Supplementary Note: Stepwise substitution of a nanobody modelled against the loop face of amicyanin

The target was amicyanin from Nocardiaceae, a member of a family of small copper proteins that carry electrons; the chain shown may be one domain of the full protein. The binder was a nanobody of 120 residues. Both chains are numbered sequentially from the first residue shown, so the binder's numbers do not follow an antibody numbering scheme.

Target sequence: MKALGLLAALSITLAATACSTSTTPAAPAEPAAENQVTVADRMFTPQSLTITAGETVTWVFADRAMAHNVVADDKSFRSELMQSGQFTHTFDTAGTYTYHCTPHPDMTATIIVEP

Starting binder sequence: QVQLQESGGGLVQPGGSLRLSCAASGSIPKIYSAGWYRQDPGKGRELVALIINDDEIFYAGSVKGRFTISRDNAKNTVYLEMSSLKPEDTAVYYCNAFLRLGTGGYRSFWGQGTQVTVSS

In silico complex, binder last:
């Protein structure tokens, strides 16, 4: 994990000594790990995630003030209530999977699985 | 207007017990999920216990085995039975509940808090 500082408006990219082509364009803030959803602040982030069939999603729980879970509306996956740690699920079938947090019914999200 | 009212706080010696109550008032709200939270001065609120419907309960590690959350649906009330109290349990305790509205959907409410002080 790398933190990006707020102090640089337009940063000159640094070239690595290892001859990497490290002209880093002005990339967005460090992208979330691929196929990862953060569970915190009564939100799933991102609230909509698109993956390919056969891929695994990782939910990362990072909320010391509250406990959350990940529960598929179709009951195909369910985590325990957690404040920290991880839950994973592999989606083998294309489709749209909505899910929620049981103690917080306004906390909802979607995994879109493409063929 | 729907309100949550906490009661049962007070001063107790270490090792003592208290029972907190959180009653929902107003036109017949149904509690869907409820929790007890506590707050030390200068800190954010932290979870103590959750109950969802009648069958899913979570306790924070610091209180597991000492506190019991329960509910009485007929009274629309949630309880926290606290035993083996320690000075570290001193805090303002808040109830939070998601209430099911008559129009379908849910709304979250907080009580005003009740002080628990554990001191010799």
């Amino acid at each position: 994990m790398k933190a990006l500082g707020l102090l640089a408006a337009l940063s000159i990219t640094l070239a690595a000594t290892a001859c990497s082509t490290s002209t880093t364009p002005a990339a967005p803030a460090e992208p979330a790990a691929e196929n990862q959803v953060t569970v915190a602040d009564r939100m799933f982030t991102p609230q909509s995630l698109t993956i390919t069939a056969g891929e695994t999603v990782t939910w990362v729980f990072a909320d010391r003030a509250m406990a959350h879970n990940v529960v598929a509306d179709d009951k195909s996956f369910r985590s325990e209530l957690m404040q920290s740690g991880q839950f994973t699920h592999t989606f083998d079938t294309a489709g749209t999977y909505t899910y929620h947090c049981t103690p917080h019914p306004d906390m909802t999200a979607t995994i879109i699985v493409e063929p | 207007q729907v309100q949550l009212q906490e009661s049962g706080g007070g001063l107790v010696q270490p090792g003592g017990s208290l029972r907190l109550s959180c009653a929902a008032s107003g036109s017949i709200p149904k509690i869907y999920s409820a929790g007890w939270y506590r707050q030390d001065p200068g800190k954010g609120r932290e979870l103590v216990a959750l109950i969802i419907n009648d069958d899913e309960i979570f306790y924070a590690g610091s209180v597991k085995g000492r506190f019991t959350i329960s509910r009485d649906n007929a009274k629309n009330t949630v309880y926290l039975e606290m035993s083996s109290l320690k000075p570290e349990d001193t805090a303002v305790y808040y109830c939070n509940a998601f209430l099911r509205l008559g129009t379908g959907g849910y709304r979250s409410f907080w009580g005003q808090g009740t002080q628990v002080t554990v001191s010799s």

In the starting model, the binder sat on a face of the target built from loops: R42, the stretch R64 to A67, R78, L81, Q83, and the stretch T102 to D106. From the binder's CDR1, the side chains of Y32 and S33 hydrogen-bonded to the backbone of target T102 and P103, and Y32 also lay against target P105. In CDR2, binder L50 and I52 covered target P103, with I52 also touching T102. Binder E56 formed a salt bridge with target R78, and binder F58 rested on target A67, L81 and Q83. In CDR3, binder F98 lay against target H104, P105 and D106, and Y106 against P105. Binder L47, in the framework, paired backbone to backbone with target A65. No binding was measured for any design here: the structures and the outcomes are all computed predictions. At each step the substitutions were made in the parent sequence, meaning the best design so far.

The first step was Y32->K, in CDR1. It was worth a look, because it was predicted to impair binding to the target severely, and the parent sequence was kept. Binder Y32 had combined a side-chain hydrogen bond to the backbone of target T102 with contact against target P105. The model with K32 gave no reliable placement, so its contacts cannot be read. A plausible reason is that lysine replaced an aromatic ring beside a proline with a flexible, charged chain.

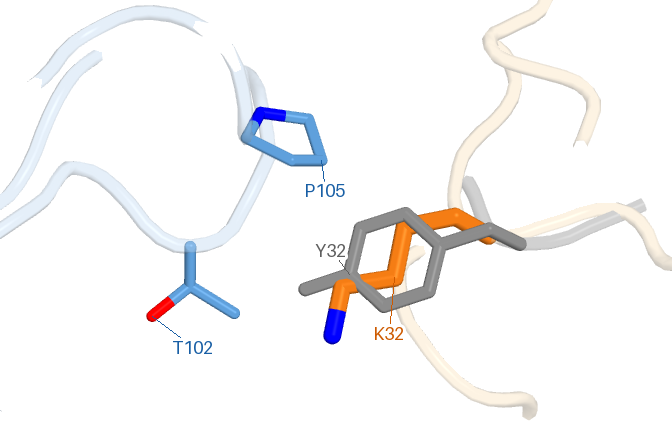
Close-up of Y32->K in the binder, with the old side chain in gray, the new one in orange and target residues T102 and P105 in blue. In every panel, a dashed line is a polar contact in that particular model; some don't hold up in repeat predictions, and the text doesn't count them.

The next step paired two CDR2 substitutions, I52->F and F58->Y. When both were introduced into the binder, binding to the target was predicted to weaken greatly, and neither was carried forward. In the parent sequence, binder I52 had covered target T102 and P103, while F58 had rested on target A67, L81 and Q83. The new model was too uncertain to show what became of these contacts. The two changes were made together, so the loss cannot be assigned to either.

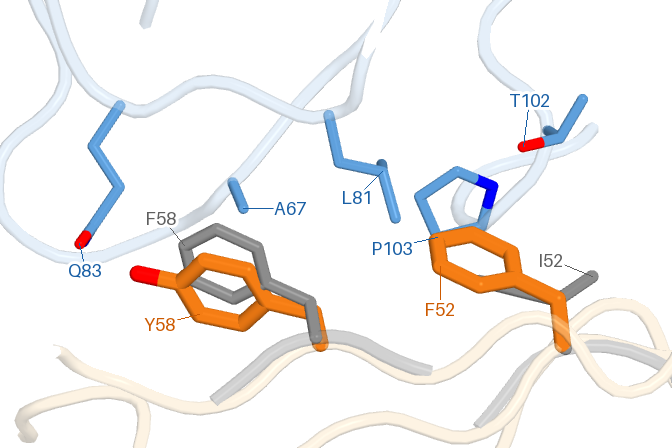
Close-up of I52->F and F58->Y, with the variant laid onto the earlier design's pose and target residues A67, L81, Q83, T102 and P103 drawn.

F58->W then tested the same CDR2 position alone. Relative to the parent sequence, it was predicted to be neutral for binding the target, and the parent stayed in place. Binder W58 touched the same three target residues as F58 had: A67, L81 and Q83. One large aromatic side chain probably served here about as well as another.

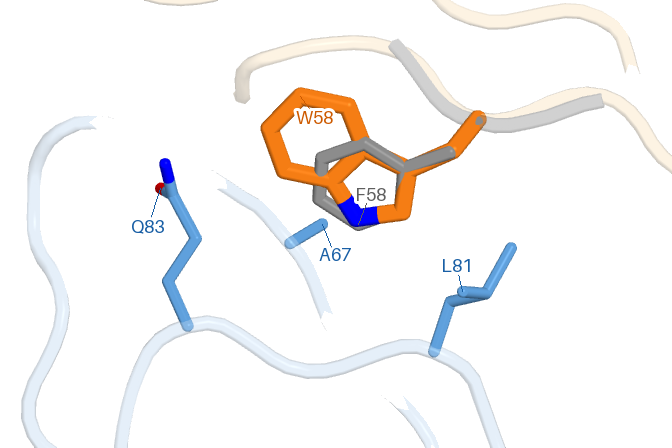
Close-up of F58->W in the binder, with target residues A67, L81 and Q83 drawn.

S108->D followed, near the end of CDR3. With this substitution, the modelled hold of the binder on the target tightened, and D108 became part of the parent sequence. Binder S108 had made only marginal contact with target R42, whereas D108 formed a salt bridge with it. The pose also shifted: the side chain of binder Y37 now hydrogen-bonded to the backbone of target A67 and lay against M66, and Y32 gained contact with P103. In exchange, Y32 lost its hydrogen bond to T102, and L47 its backbone pairing with A65. The likeliest reason for the gain is the attraction between opposite charges at target R42.

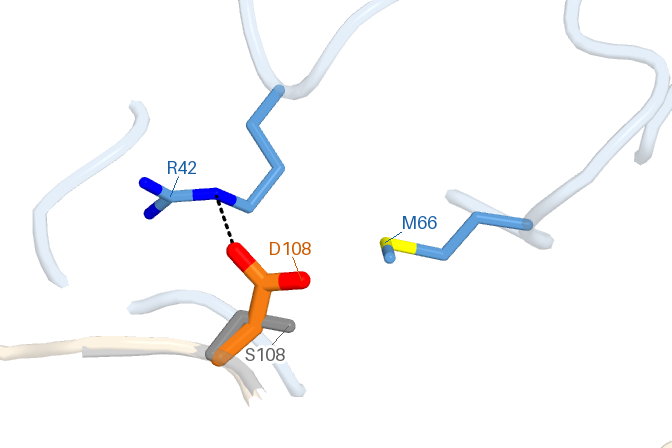
Close-up of S108->D, with the old binder laid onto the new pose and target residues R42 and M66 drawn.

The next substitution was I52->K, in CDR2. It was worth a look, because it was predicted not to move binding to the target, and it was not adopted. Binder I52 had covered target T102 and P103; K52 kept only T102. Elsewhere, binder F58 gained contact with T102 while W110 lost its contact with A65. These small exchanges may have offset one another.

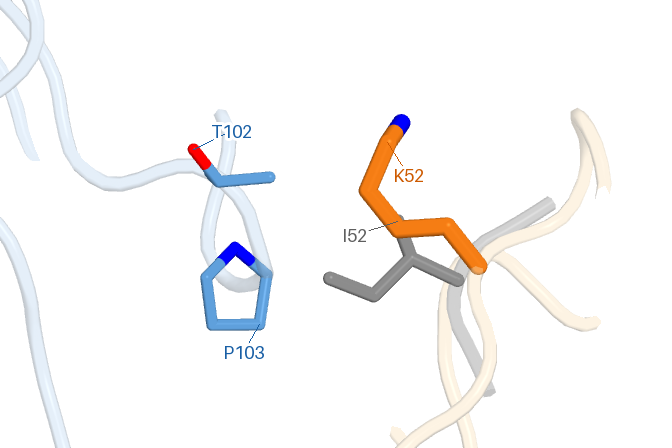
Close-up of I52->K in the binder, with target residues T102 and P103 drawn.

Y32->F returned to CDR1. When it was introduced into the binder, binding to the target was predicted to stay about the same, so Y32 was retained. In this pose the tyrosine lay against target P103 and P105 without a hydrogen bond, and F32 kept both contacts. The aromatic ring, rather than the hydroxyl, probably did most of the work.

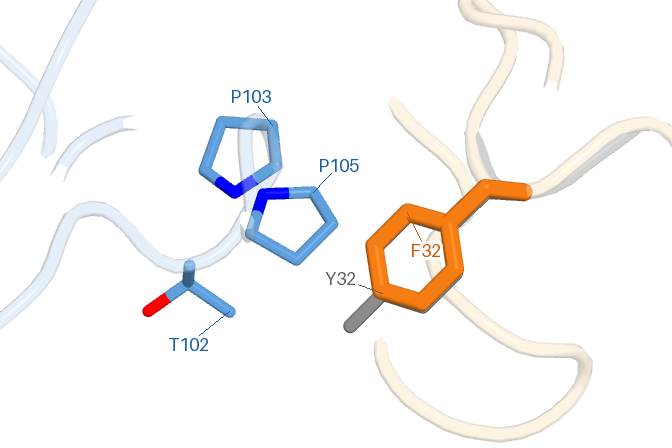
Close-up of Y32->F in the binder, with target residues T102, P103 and P105 drawn.

Two CDR3 substitutions, N96->S and F98->K, were then made together. Relative to the parent sequence, the pair was predicted to be highly detrimental to binding the target, and it was set aside. Binder N96 had only grazed target M66, and S96 made no lasting contact. Binder F98 had lain against target R42, H104, P105 and D106; K98 kept only P105 and brought a second positive charge close to R42. The pose moved as well: S33 lost its hydrogen bond to P103, although Y32 regained one to T102. Repulsion between K98 and R42 is a likely contributor, but the two substitutions were not separated.

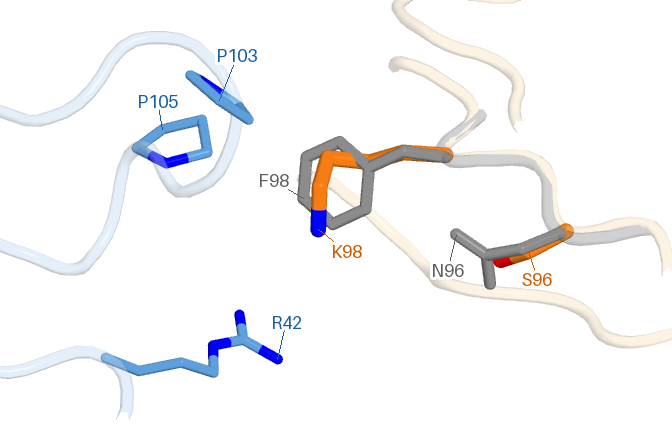
Close-up of N96->S and F98->K, with the old binder laid onto the new pose and target residues R42, P103 and P105 drawn.

The following step combined Y32->F in CDR1 with D108->S in CDR3. With both in place, the predicted hold of the binder on the target loosened greatly, and the parent sequence was kept. Binder Y32 had rested on target P103 and P105, and D108 had held R42 through a salt bridge. No dependable model of the variant was obtained, so the new contacts are unknown. Because Y32->F alone had been neutral in this same parent, the loss points towards removing the negative charge at position 108.

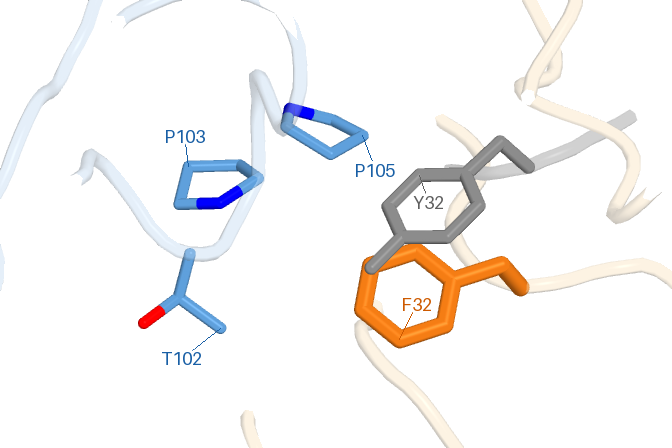
Close-up of Y32->F from the paired variant, with target residues T102, P103 and P105 drawn.

E56->F, in CDR2, came next. It was worth a look, because it was predicted to impair binding to the target, and E56 remained. Binder E56 had formed a salt bridge with target R78; F56 had none and only grazed L81. An uncharged ring probably could not replace an acid beside an arginine.

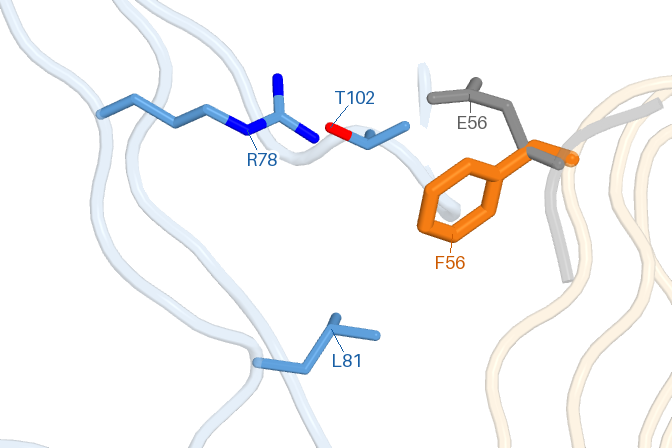
Close-up of E56->F in the binder, with target residues R78, L81 and T102 drawn.

At the same position, E56->D kept the acid but shortened it. When it was introduced into the binder, binding to the target was predicted to stay about the same, and the parent was left unchanged. The salt bridge of E56 with target R78 disappeared, and D56 made no lasting contact. The contacts alone therefore do not explain why this variant held its ground; the negative charge it kept near R78 may have helped.

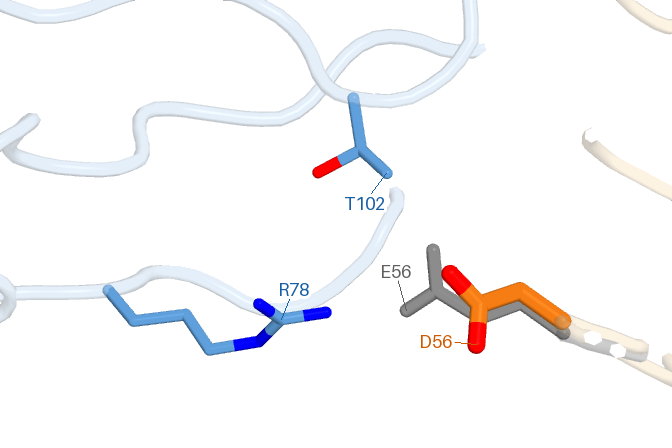
Close-up of E56->D in the binder, with target residues R78 and T102 drawn.

Y32->W in CDR1 and F58->H in CDR2 were then introduced together. Relative to the parent sequence, the pair was predicted to be beneficial for binding the target, and both were carried forward. Binder W32 kept the contacts of Y32 with target P103 and P105 and added a side-chain hydrogen bond to the backbone of T102. Binder H58 still touched target L81, as F58 had, while W110 lost contact with A65. The new hydrogen bond at W32 may account for some of the gain, but the share due to each substitution is unknown.

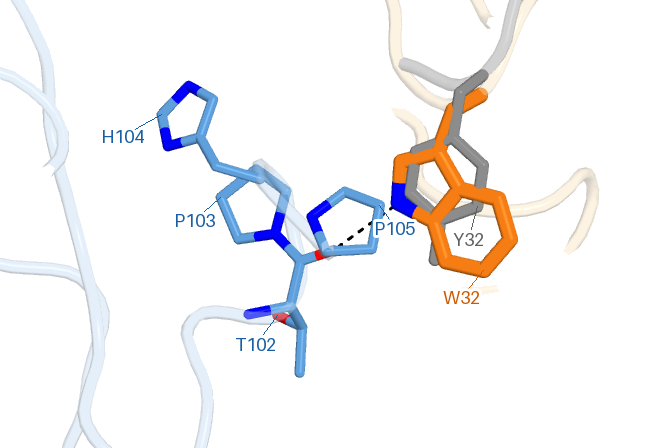
Close-up of Y32->W in the binder, with target residues T102, P103, H104 and P105 drawn.

F98->W moved the work to CDR3. With this substitution, the modelled hold of the binder on the target loosened, and F98 was kept. Binder F98 had touched target R42, H104, P105 and D106. W98 kept R42 and H104 and gained M66, but lost P105 and D106. The bulkier ring system probably fitted this site less well.

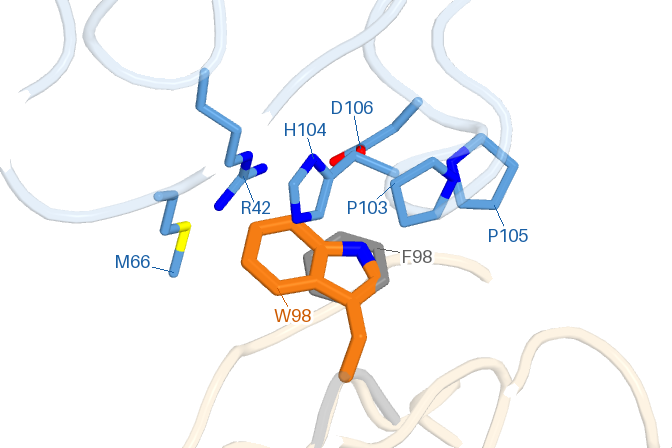
Close-up of F98->W in the binder, with target residues R42, M66, P103, H104, P105 and D106 drawn.

F98->M was tried at the same place. It was worth a look, because it was predicted to leave binding to the target essentially unmoved, and the parent sequence stood. Binder M98 kept the contacts of F98 with target R42 and H104 but lost those with P105 and D106, while L50 gained contact with L81. A flexible, nonpolar chain apparently sufficed to hold level.

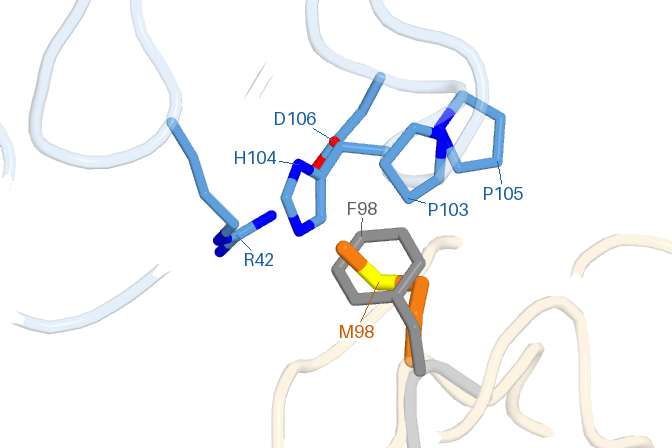
Close-up of F98->M in the binder, with target residues R42, P103, H104, P105 and D106 drawn.

F98->H placed a smaller, polar ring there. When it was introduced into the binder, binding to the target was predicted to improve, and H98 entered the parent sequence. Binder H98 gave up the contacts of F98 with target R42 and P105, kept H104, and formed a hydrogen bond to D106. Around it, binder L50 reached target L81, D108 lay more fully against R42, and W110 regained A65. The polar link to D106 is a reasonable explanation for the gain.

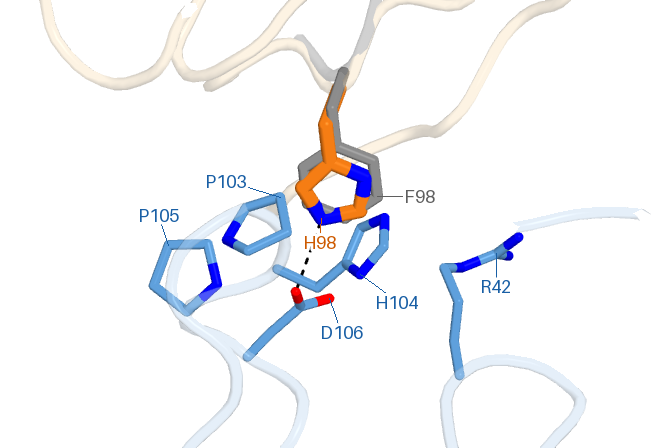
Close-up of F98->H in the binder, with target residues R42, P103, H104, P105 and D106 drawn.

E56->R in CDR2 and N96->D in CDR3 formed the next pair. Relative to the parent sequence, they were predicted to be detrimental to binding the target, and neither was adopted. Binder E56 had bridged to target R78, whereas R56 set a like charge close to it. Position 96 grazed target M66 before and after. Charge repulsion at R78 is the likelier cause, though the pair was not split.

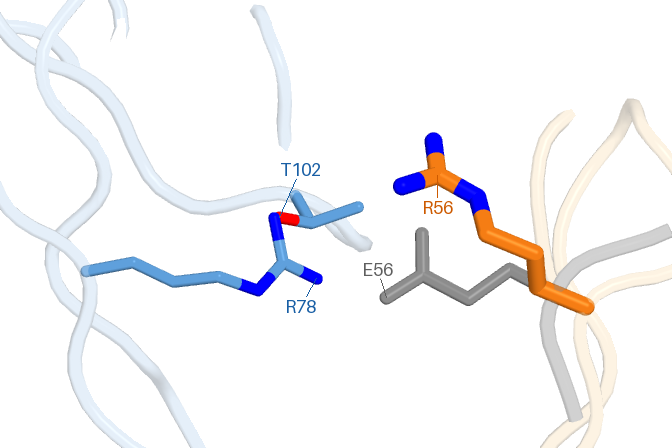
Close-up of E56->R in the binder, with target residues R78 and T102 drawn.

I52->Y came back to the middle of CDR2. With this substitution, the predicted hold of the binder on the target loosened, and I52 stayed. Binder Y52 kept the contacts of I52 with target T102 and P103, but others were lost around it: L50 with L81, the salt bridge of E56 with R78, and W110 with A65. The larger side chain may have disturbed its neighbours.

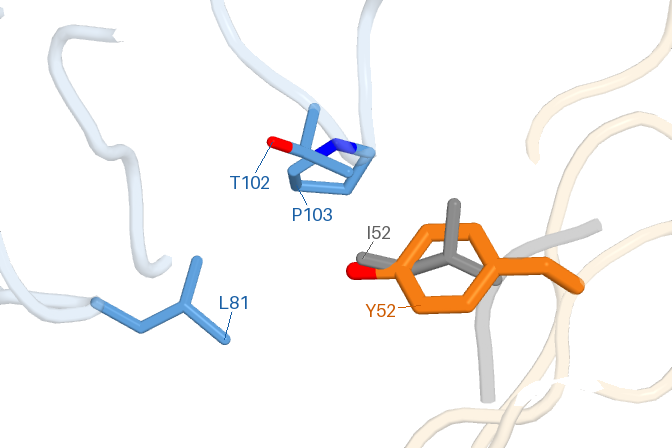
Close-up of I52->Y in the binder, with target residues L81, T102 and P103 drawn.

The best design was therefore the parent sequence carrying Y32->W, F58->H, F98->H and S108->D, and it was predicted to bind far better than the starting design.

Final binder sequence: QVQLQESGGGLVQPGGSLRLSCAASGSIPKIWSAGWYRQDPGKGRELVALIINDDEIHYAGSVKGRFTISRDNAKNTVYLEMSSLKPEDTAVYYCNAHLRLGTGGYRDFWGQGTQVTVSS

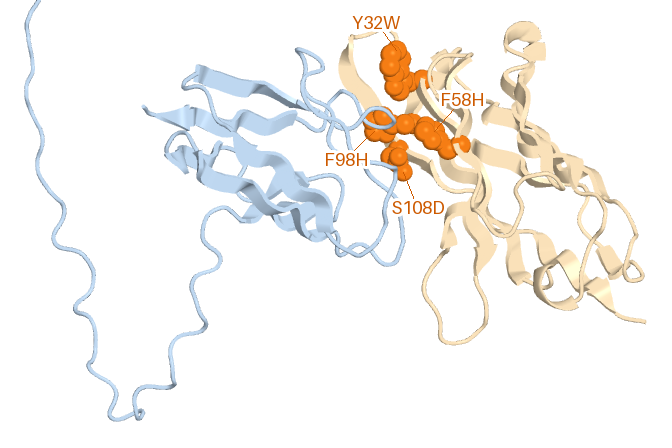
The whole final complex, with the target in pale blue, the binder in pale orange and the side chains that differ from the start shown as orange spheres.

Taken together, the predictions favor a binder that answers the charges on this loop face and lays compact side chains against its prolines. Facing target R42, position 108 wants an acid. Facing target R78, position 56 also wants a negative charge: aspartate held level with glutamate, phenylalanine did worse, and arginine did worse in a pair. Position 32 wants an aromatic ring against target P103 and P105. Phenylalanine matched tyrosine there and lysine was strongly disfavored, while tryptophan was favored only alongside F58->H. Position 98, near target H104 and D106, did best with histidine; methionine matched phenylalanine, tryptophan was too much, and lysine is best avoided near R42, though it was tested only in a pair. Position 52 is best left as isoleucine against target T102 and P103, since lysine gave no gain and tyrosine cost binding. Position 58 tolerated tryptophan and accepted histidine within a favorable pair, so its contact with target L81 seems to matter more than one exact ring. Around these positions, the final model also relied on binder S33, bonded to the backbone of target P103, and on framework residues Y37, R45, L47 and W110 along target R64 to A67 and Q83. None of those was varied, so their importance is inferred from contacts alone.